# Design review: a minibinder against a metal-sulfur cluster biosynthetic enzyme

The starting design was a helical minibinder of 82 residues, set against the strands and adjoining loops of a metal-sulfur cluster biosynthetic enzyme from Pseudomonadota. All structures and binding effects here were computed, and none was measured.

Target sequence: MTTAPEPTGRGTLADSVRDSLRAVIDPELGENVVDLGLIYFVAVDDRSTAHVVMTTTTRGCPAVGYLKDGVERAACAVPGVAAAEVAVTYDPPWSPDMMSGPSGQRRPPAKPRFWRPW

Starting binder: SLEEEFAIRFERMLRSGKPVEDLEGFIAFYIVKTKSRRRLRRIARVIERELRRLAGRVSERDMRRIERRARRRIRRKLRRLQ

In silico complex, binder last:
């Protein structure tokens, strides 16, 4: 999603959760986890539980627990969020190309293709 | 079970009109949190069933994207778990 953002400052609740995660700073690089591209998905379910899929800049990062806890706390602080669950993945592995600029990608690039059966 | 929880929550998200991004993220979350091949196969069958319910609820392009990405992620994780 480029820059056709939600027209209001309210956005979806998942958008509010994602925005709250900018308070979480990667101690290795000194940038927030959202702008680093460490947050792959945010979803808020029917019980107002926020589900976050995230990664770290390197596999085996010693700060992964700190980051998970920070993400959980930041998500739970959003009004309307009853709980948060955080999962870490390295698929895809993170790369510097995932970092956001002023108009960076908050979602992976989408190039819809005709569905291929497996 | 995880697969029963997924199905109940996902259907309720669909009925409540959750954004397509939330639907995709929820699928991804359950794939990522599943730790064994056996459990992943079970939840994958449920995910495939629920993905067919996206028809008519999201654009065809979004549905195809979500399905392709979910299947790819499941395949990659199955290779890693064994």
């Amino acid at each position: 999603m480029t820059t056709a953002p939600e027209p209001t400052g309210r956005g979806t609740l998942a958008d509010s959760v994602r925005d709250s995660l900018r308070a979480v700073i990667d101690p290795e690089l000194g940038e927030n986890v959202v702008d680093l591209g460490l947050i792959y998905f945010v979803a808020v379910d029917d019980r107002s539980t926020a589900h976050v899929v995230m990664t770290t800049t390197t596999r085996g990062c010693p700060a992964v627990g700190y980051l998970k806890d920070g993400v959980e706390r930041a998500a739970c602080a959003v009004p309307g969020v009853a709980a948060a669950e955080v999962a870490v993945t390295y698929d895809p592995p993170w790369s510097p190309d995932m970092m956001s600029g002023p108009s960076g990608q908050r979602r992976p690039p989408a190039k819809p293709r005709f569905w291929r059966p497996w | 079970s995880l697969e029963e929880e997924f199905a109940i929550r996902f259907e309720r998200m669909l009925r409540s009109g959750k954004p397509v991004e939330d639907l995709e993220g929820f699928i991804a979350f359950y794939i990522v949190k599943t730790k064994s091949r056996r459990r992943l196969r079970r939840i994958a069958r449920v995910i495939e069933r629920e993905l067919r319910r996206l028809a008519g609820r999201v654009s065809e392009r979004d549905m195809r994207r979500i399905e392709r990405r979910a299947r790819r992620r499941i395949r990659r994780k199955l290779r890693r778990l064994q």

Helix 2 lay on the strands, with Phe26 on target Asp45 and His51, Ala28 on target Phe41, and Phe29 across target residues 51–53 and 85–87. Asp22 hydrogen-bonded to the backbone of target Val44. Arg9 and Arg12 of helix 1 formed salt bridges with target Asp46, as did Arg76 and Arg80 of helix 4 with target Asp91.

Each mutant was made from and compared with the template, meaning the best design at that point. Residues belong to the binder unless marked as the target's.

## 1. Phe26Asn

Phe26Asn was predicted to diminish binding sharply. The helix 2 ring had rested on target Asp45 and His51, and without it the binder could not be placed reliably. A small polar amide probably made a poor substitute for that nonpolar surface.

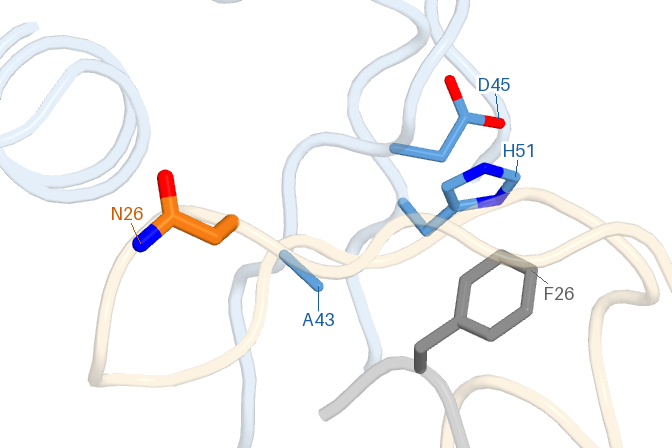
Phe26Asn laid onto the template's pose, with the old side chain gray, the new one orange, and target Ala43, Asp45 and His51 blue. Dashes in these pictures mark polar contacts in a single prediction; the text follows the consensus of the predictions, so the two can differ.

## 2. Glu21Lys, Arg69Asn, Arg71Tyr, Arg75Ile

Together, Glu21Lys, Arg69Asn, Arg71Tyr and Arg75Ile were computed to be highly unfavorable, leaving the binding mode uncertain. Glu21 in helix 2 had only grazed target Val42, and the three helix 4 arginines had made no lasting contact, so the contacts did not explain the loss.

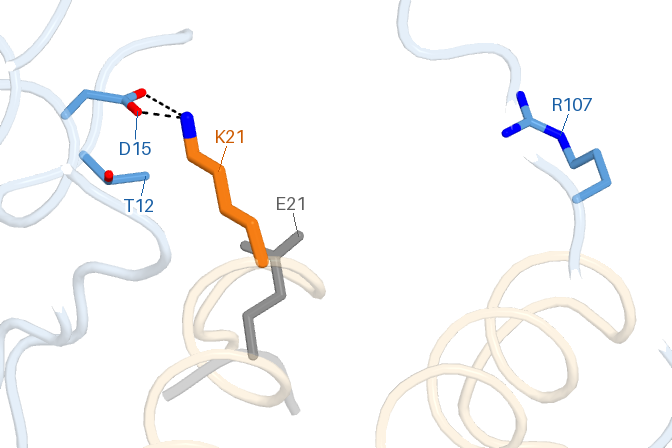
Glu21Lys with target Thr12, Asp15 and Arg107.

## 3. Ala28Gly, Glu60Pro, Arg69Glu, Arg73Trp

The predicted effect of Ala28Gly, Glu60Pro, Arg69Glu and Arg73Trp was strongly negative, and no dependable complex emerged. Ala28 had leaned on target Phe41, which Arg73 had just brushed. Glycine and proline both tend to destabilize helices, so helices 2 and 4 may have suffered, though no single substitution could be blamed.

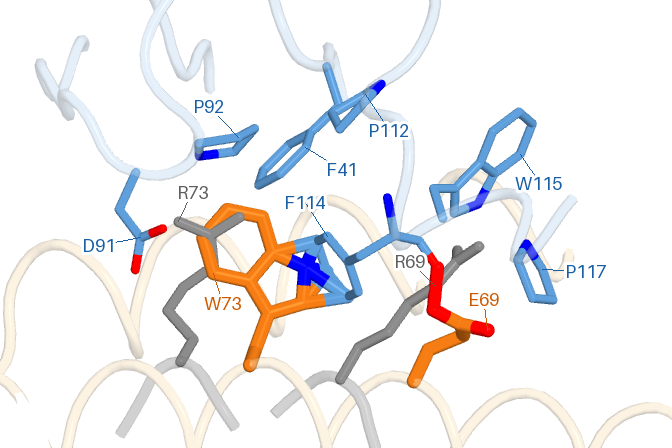
Arg73Trp and Arg69Glu with target Phe41, Asp91, Pro92 and Trp115.

## 4. Glu24Val, Gly25Trp, Phe26Trp, Arg65Tyr

The mutant carrying Glu24Val, Gly25Trp, Phe26Trp and Arg65Tyr was computed to be very unfavorable, with no clear placement on the target. Gly25 had sat just within reach of target Phe41 and Ala43, and Phe26 against target Asp45 and His51. Two adjacent tryptophans may have been too bulky for this face of helix 2.

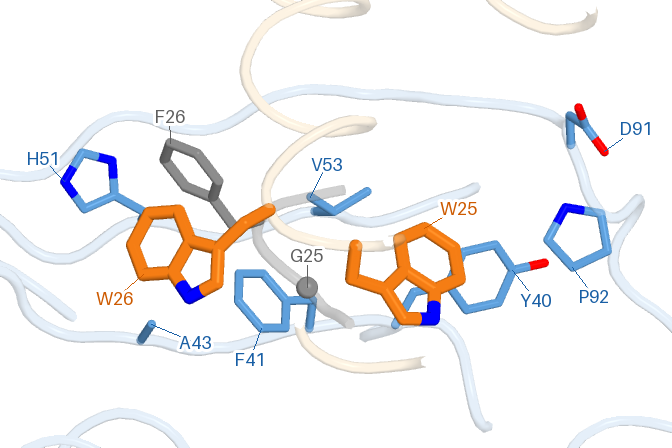
Gly25Trp and Phe26Trp with target Phe41, Ala43, His51 and Val53.

## 5. Ala28Met

Ala28Met was predicted to boost binding, and this mutant became the template. Methionine lay against target Phe41 as alanine had, but its longer, flexible side chain plausibly covered the aromatic ring better. Elsewhere, loop residue Lys18 gained a hydrogen bond to the backbone of target Val44.

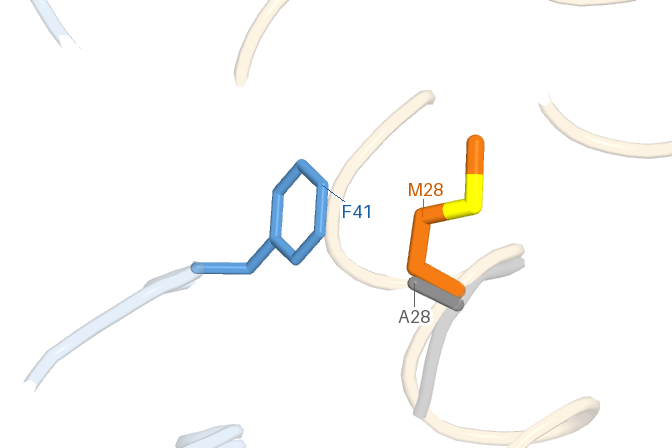
Ala28Met with target Phe41.

## 6. Ser16Arg, Asp22Glu, Arg69Phe, Arg73Tyr

Ser16Arg, Asp22Glu, Arg69Phe and Arg73Tyr were computed to be favorable as a set, and all four were carried forward. Arg16 in helix 1 reached target Asp46, which serine had not. Glu22 kept its contacts with target Ala43 and the Val44 backbone and extended to target Ala14. On helix 4, two scarcely engaged arginines gave way to Phe69 on target Phe41 and Tyr73 on target Trp118.

Arg9 also recovered its salt bridge to target Asp46, while Met13 left that residue and Glu24 left target Phe41. Aromatic packing and longer reach could both have contributed, but their shares were not separable.

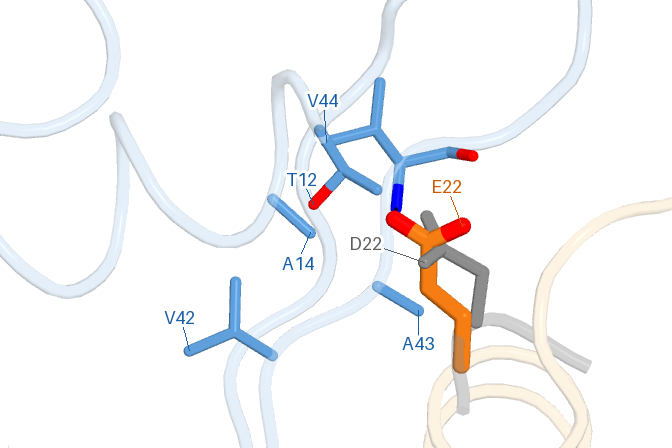
Asp22Glu with target Ala14, Ala43 and Val44.

## 7. Phe29Ile

Phe29Ile was predicted to be very harmful. Phe29 had spanned two target strands, covering His51, Val52 and Val53 on one and Glu85, Val86 and Ala87 on the other. Isoleucine yielded no trustworthy pose, suggesting that hydrophobicity alone was insufficient and that the patch needed a broad, flat, nonpolar ring.

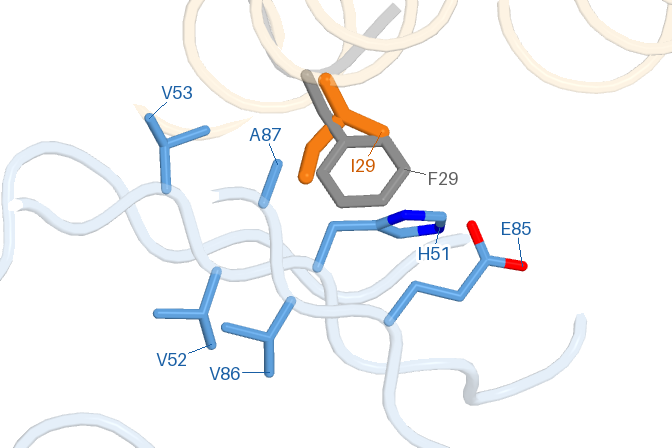
Phe29Ile with target His51, Val53, Glu85 and Ala87.

## 8. Arg12His, Lys18Arg, Glu22Thr, Arg80Glu

Combining Arg12His, Lys18Arg, Glu22Thr and Arg80Glu was predicted to diminish binding greatly, and the pose was left unresolved. The substitutions removed arginines that had paired with target Asp46 and Asp91 and altered both residues bonded to the target's Val44 backbone. Glu80 might also have been repelled by target Asp91.

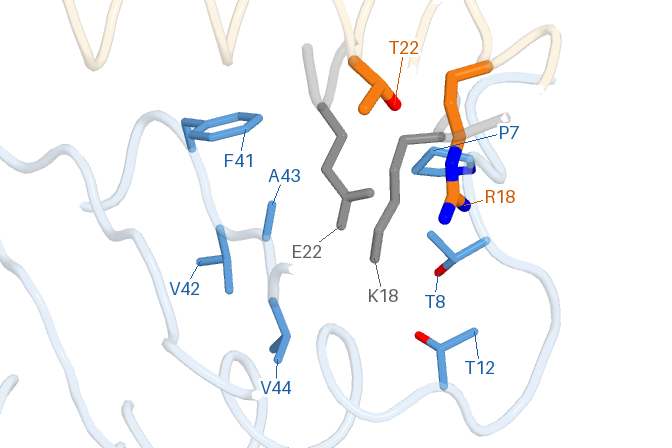
Glu22Thr and Lys18Arg with target Thr12, Ala43 and Val44.

## 9. Lys18Tyr, Phe29His, Phe69Ile, Tyr73Trp

For Lys18Tyr, Phe29His, Phe69Ile and Tyr73Trp, the predicted effect was strongly negative. The binder shifted, and His29 hydrogen-bonded to target His51 but no longer reached target Val52, Val86 or Ala87. Ile69 lost target Phe41, and Arg16 lost target Asp46.

New contacts did not compensate. Tyr18 exchanged the backbone bond at target Val44 for bonds at target Asp45 and Asp46, while Trp73 moved to target Pro92 and Trp115. The smaller, more polar ring at position 29 was a plausible but unisolated cause.

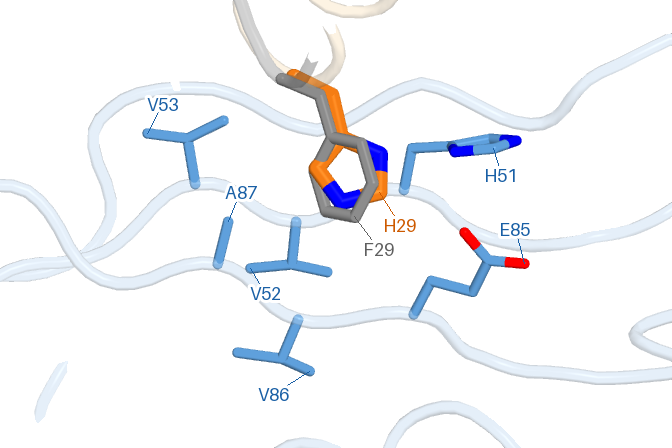
Phe29His with target His51, Val53, Glu85 and Ala87.

## 10. Glu22Gln

Glu22Gln was computed to be unfavorable. Glutamine still touched target Ala14 and bonded to the target's Val44 backbone, but came away from target Ala43. Since the two side chains are similar in size, the missing charge or that lost packing probably mattered.

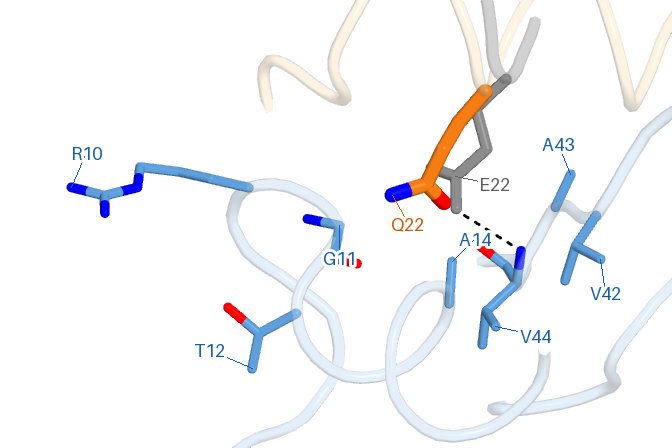
Glu22Gln with target Ala14, Ala43 and Val44.

## 11. Glu24Ile, Gly25Ala, Phe69Gln, Tyr73Met

Glu24Ile, Gly25Ala, Phe69Gln and Tyr73Met were jointly predicted to be harmful. Ala25 settled against target Phe41, but position 69 gave up that ring, position 73 lost target Trp118 and position 24 lost target Trp115. An added methyl group apparently could not offset the packing surrendered on these aromatic residues.

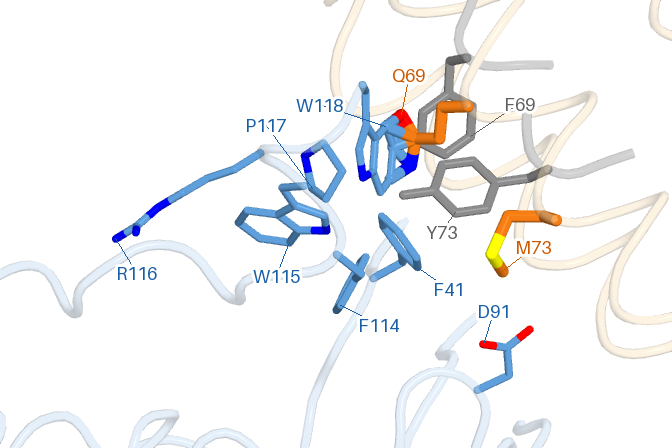
Tyr73Met and Phe69Gln with target Phe41, Trp115 and Trp118.

## 12. Arg12His, Glu21Tyr, Glu22Met, Val32Gln

Introducing Arg12His, Glu21Tyr, Glu22Met and Val32Gln was predicted to diminish binding severely, with no convincing arrangement of the complex. Arg12 had paired with target Asp46 and Glu21 with target Lys111, while Glu22 had bonded to target Val44. Losing those charges may have been compounded by placing a polar amide where Val32 had met target Ala87 and Thr89.

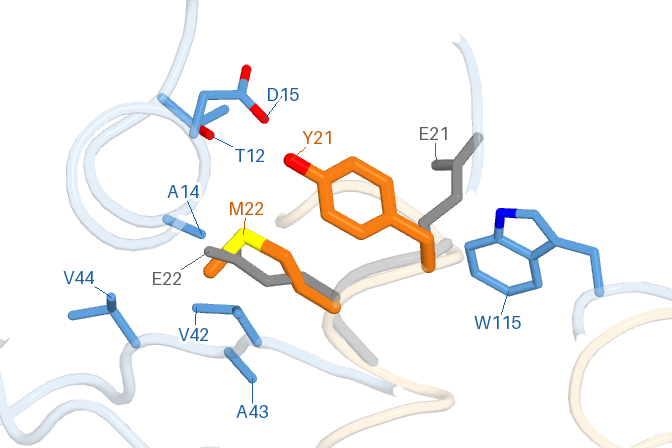
Glu22Met and Glu21Tyr laid onto the template's pose, with target Ala14, Val44 and Trp115.

## 13. Arg9Lys, Arg16Ala, Phe26Ile, Tyr73His

Arg9Lys, Arg16Ala, Phe26Ile and Tyr73His were predicted to be harmless but of no real benefit, so the template stayed. Lys9 formed its salt bridge with target Asp45 instead of Asp46, and Ala16 and His73 fell out of contact. Ile26 preserved the packing on target His51. Set beside the asparagine result, this suggested that position 26 needed nonpolar bulk but not necessarily a ring.

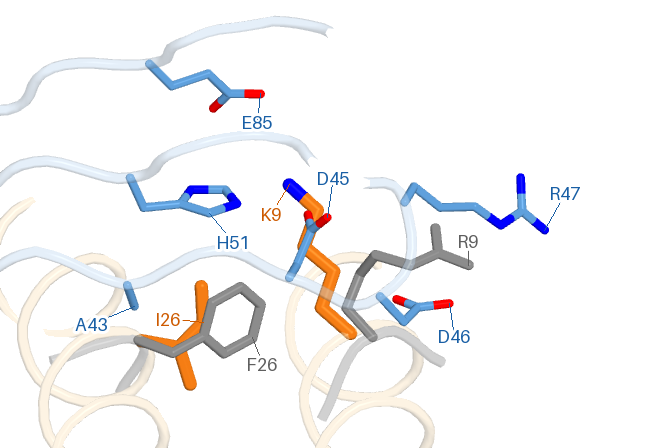
Arg9Lys and Phe26Ile with target Asp45, Asp46 and His51.

## 14. Phe26Gln, Met28Tyr, Phe29Gln, Arg80His

The combination of Phe26Gln, Met28Tyr, Phe29Gln and Arg80His was computed to be highly unfavorable, and the binder's position became uncertain. Both phenylalanines flanking target His51 had turned polar, which probably undermined the central packing. A bulkier residue by target Phe41 and the removal of an arginine paired with target Asp91 may have added to the cost.

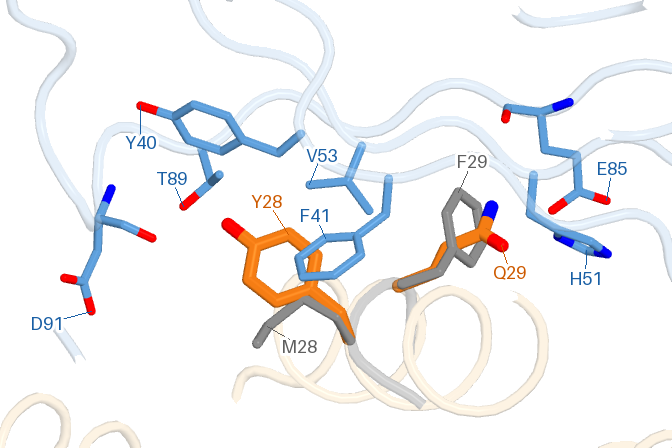
Phe29Gln and Met28Tyr laid onto the template's pose, with target Phe41, His51 and Val53.

## 15. Glu24Lys, Phe26Ile, Ile27Val, Ile47Val

The predicted effect of Glu24Lys, Phe26Ile, Ile27Val and Ile47Val was positive, and all four entered the template. Lys24 lay on target Phe41, whereas glutamate had touched target Trp115. Ile26 retained target His51, and neither valine engaged the target.

Elsewhere, Met28 reached target Val53 and Tyr73 reached target Asp91, while Arg9 gained a salt bridge to target Asp45 and lost its packing on target Asp46. The binder may have seated more snugly, but no one substitution could be credited.

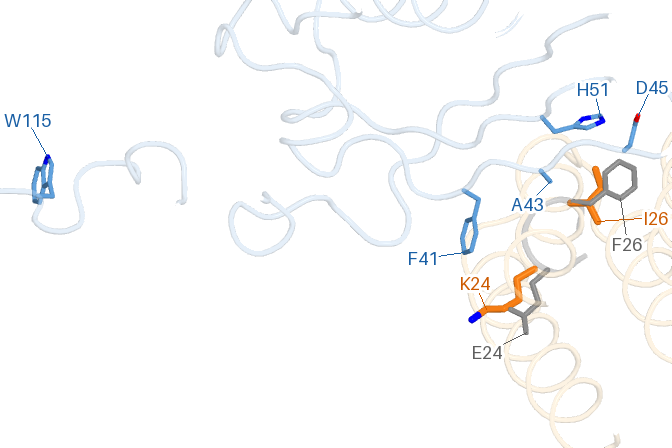
Phe26Ile and Glu24Lys with target Phe41, His51 and Trp115.

## 16. Arg16Lys, Phe29Arg, Val58Ala, Phe69Leu

Arg16Lys, Phe29Arg, Val58Ala and Phe69Leu were predicted to be very harmful together, giving no reliable pose. A charged, flexible chain replacing the ring over target Val53 and Ala87 was the likeliest cause, given the other results at position 29. The residues facing target Asp46 and Phe41 had also changed, however.

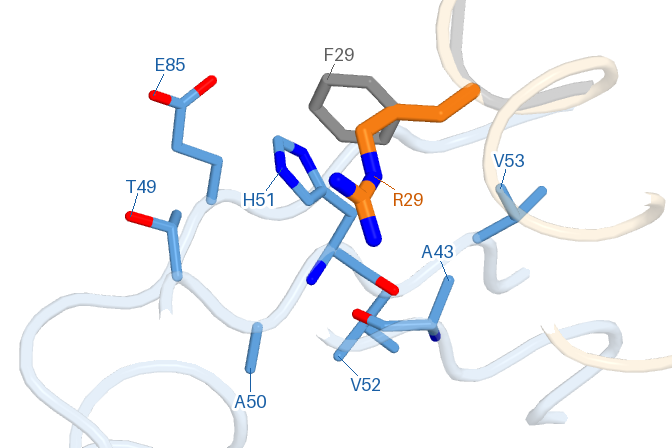
Phe29Arg laid onto the template's pose, with target His51, Val53 and Glu85.

## 17. Met13His

Met13His was predicted to diminish binding. This helix 1 position stayed on target Asp45 and gained a hydrogen bond to the target's Val44 backbone, but Lys18 lost its own bond there. Tyr73 and Arg76 also lost packing on target Pro92 and Asp91, respectively, although new contacts formed with target Ala43 and Trp115. The histidine bond thus appeared to be an exchange that came at a cost elsewhere.

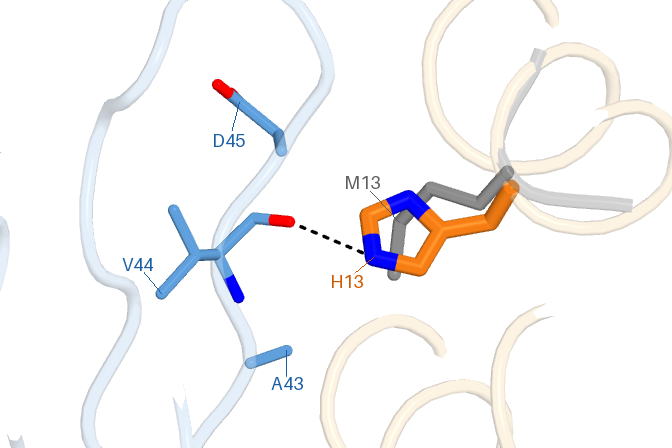
Met13His, with the template laid onto the mutant's pose, beside target Ala43, Val44 and Asp45.

## 18. Arg9Lys, Thr34Ala, Arg57Lys, Tyr73Phe

The predicted effect of Arg9Lys, Thr34Ala, Arg57Lys and Tyr73Phe was essentially neutral, and none was adopted. Lys9 kept the salt bridge to target Asp45 but left both target Asp46 and the like-charged target Arg47, changes that may have cancelled. Phe73 covered target Asp91 and Pro92 as tyrosine had, suggesting a dispensable hydroxyl. Positions 34 and 57 stayed out of the interface.

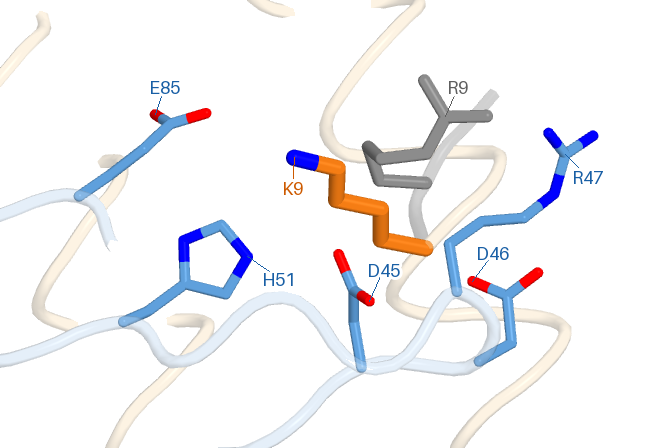
Arg9Lys with target Asp45, Asp46, Arg47 and His51.

## The resulting design and what the target favored

Mutant 15 was the best design overall, predicted to bind far better than the start. It carried Ser16Arg, Asp22Glu, Glu24Lys, Phe26Ile, Ile27Val, Ala28Met, Ile47Val, Arg69Phe and Arg73Tyr.

Final binder: SLEEEFAIRFERMLRRGKPVEELKGIVMFYIVKTKSRRRLRRIARVVERELRRLAGRVSERDMRRIERFARRYIRRKLRRLQ

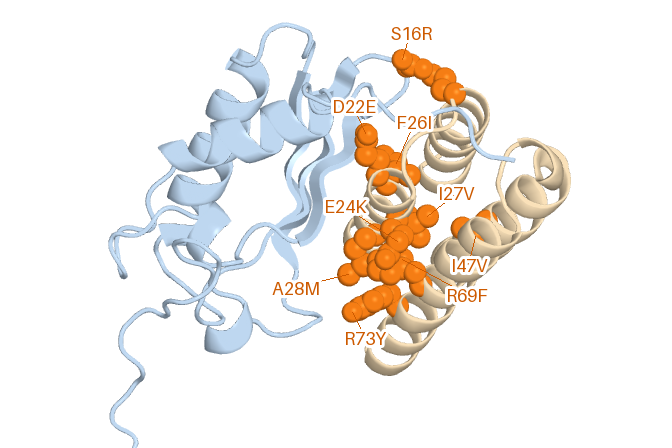
The whole final complex, with the target pale blue, the binder pale orange and side chains that differ from the start as orange spheres.

The predictions favored a nonpolar face on helix 2 against the target's strands. That meant phenylalanine at 29, isoleucine or phenylalanine at 26 on target His51, and methionine at 28 on target Phe41, with Val32 retained alongside. Aromatic residues at 69 and 73 accompanied a gain, although they were tested only in combinations and position 73 tolerated some variation.

Around this center, the favored designs placed basic residues at 9 and 12 by target Asp45 and Asp46, and arginines at 76 and 80 by target Asp91. Glutamate at 22 and lysine at 18 held the target's Val44 backbone, and methionine was preferred to histidine at 13.

The predictions argued against replacing Phe29, making position 26 polar or neutralizing Glu22. More tentatively, they disfavored tryptophans at 25 and 26, new helix-breaking residues, and removal of Arg12 or Arg80. A new hydrogen bond was no sign of better predicted binding when existing packing was lost with it.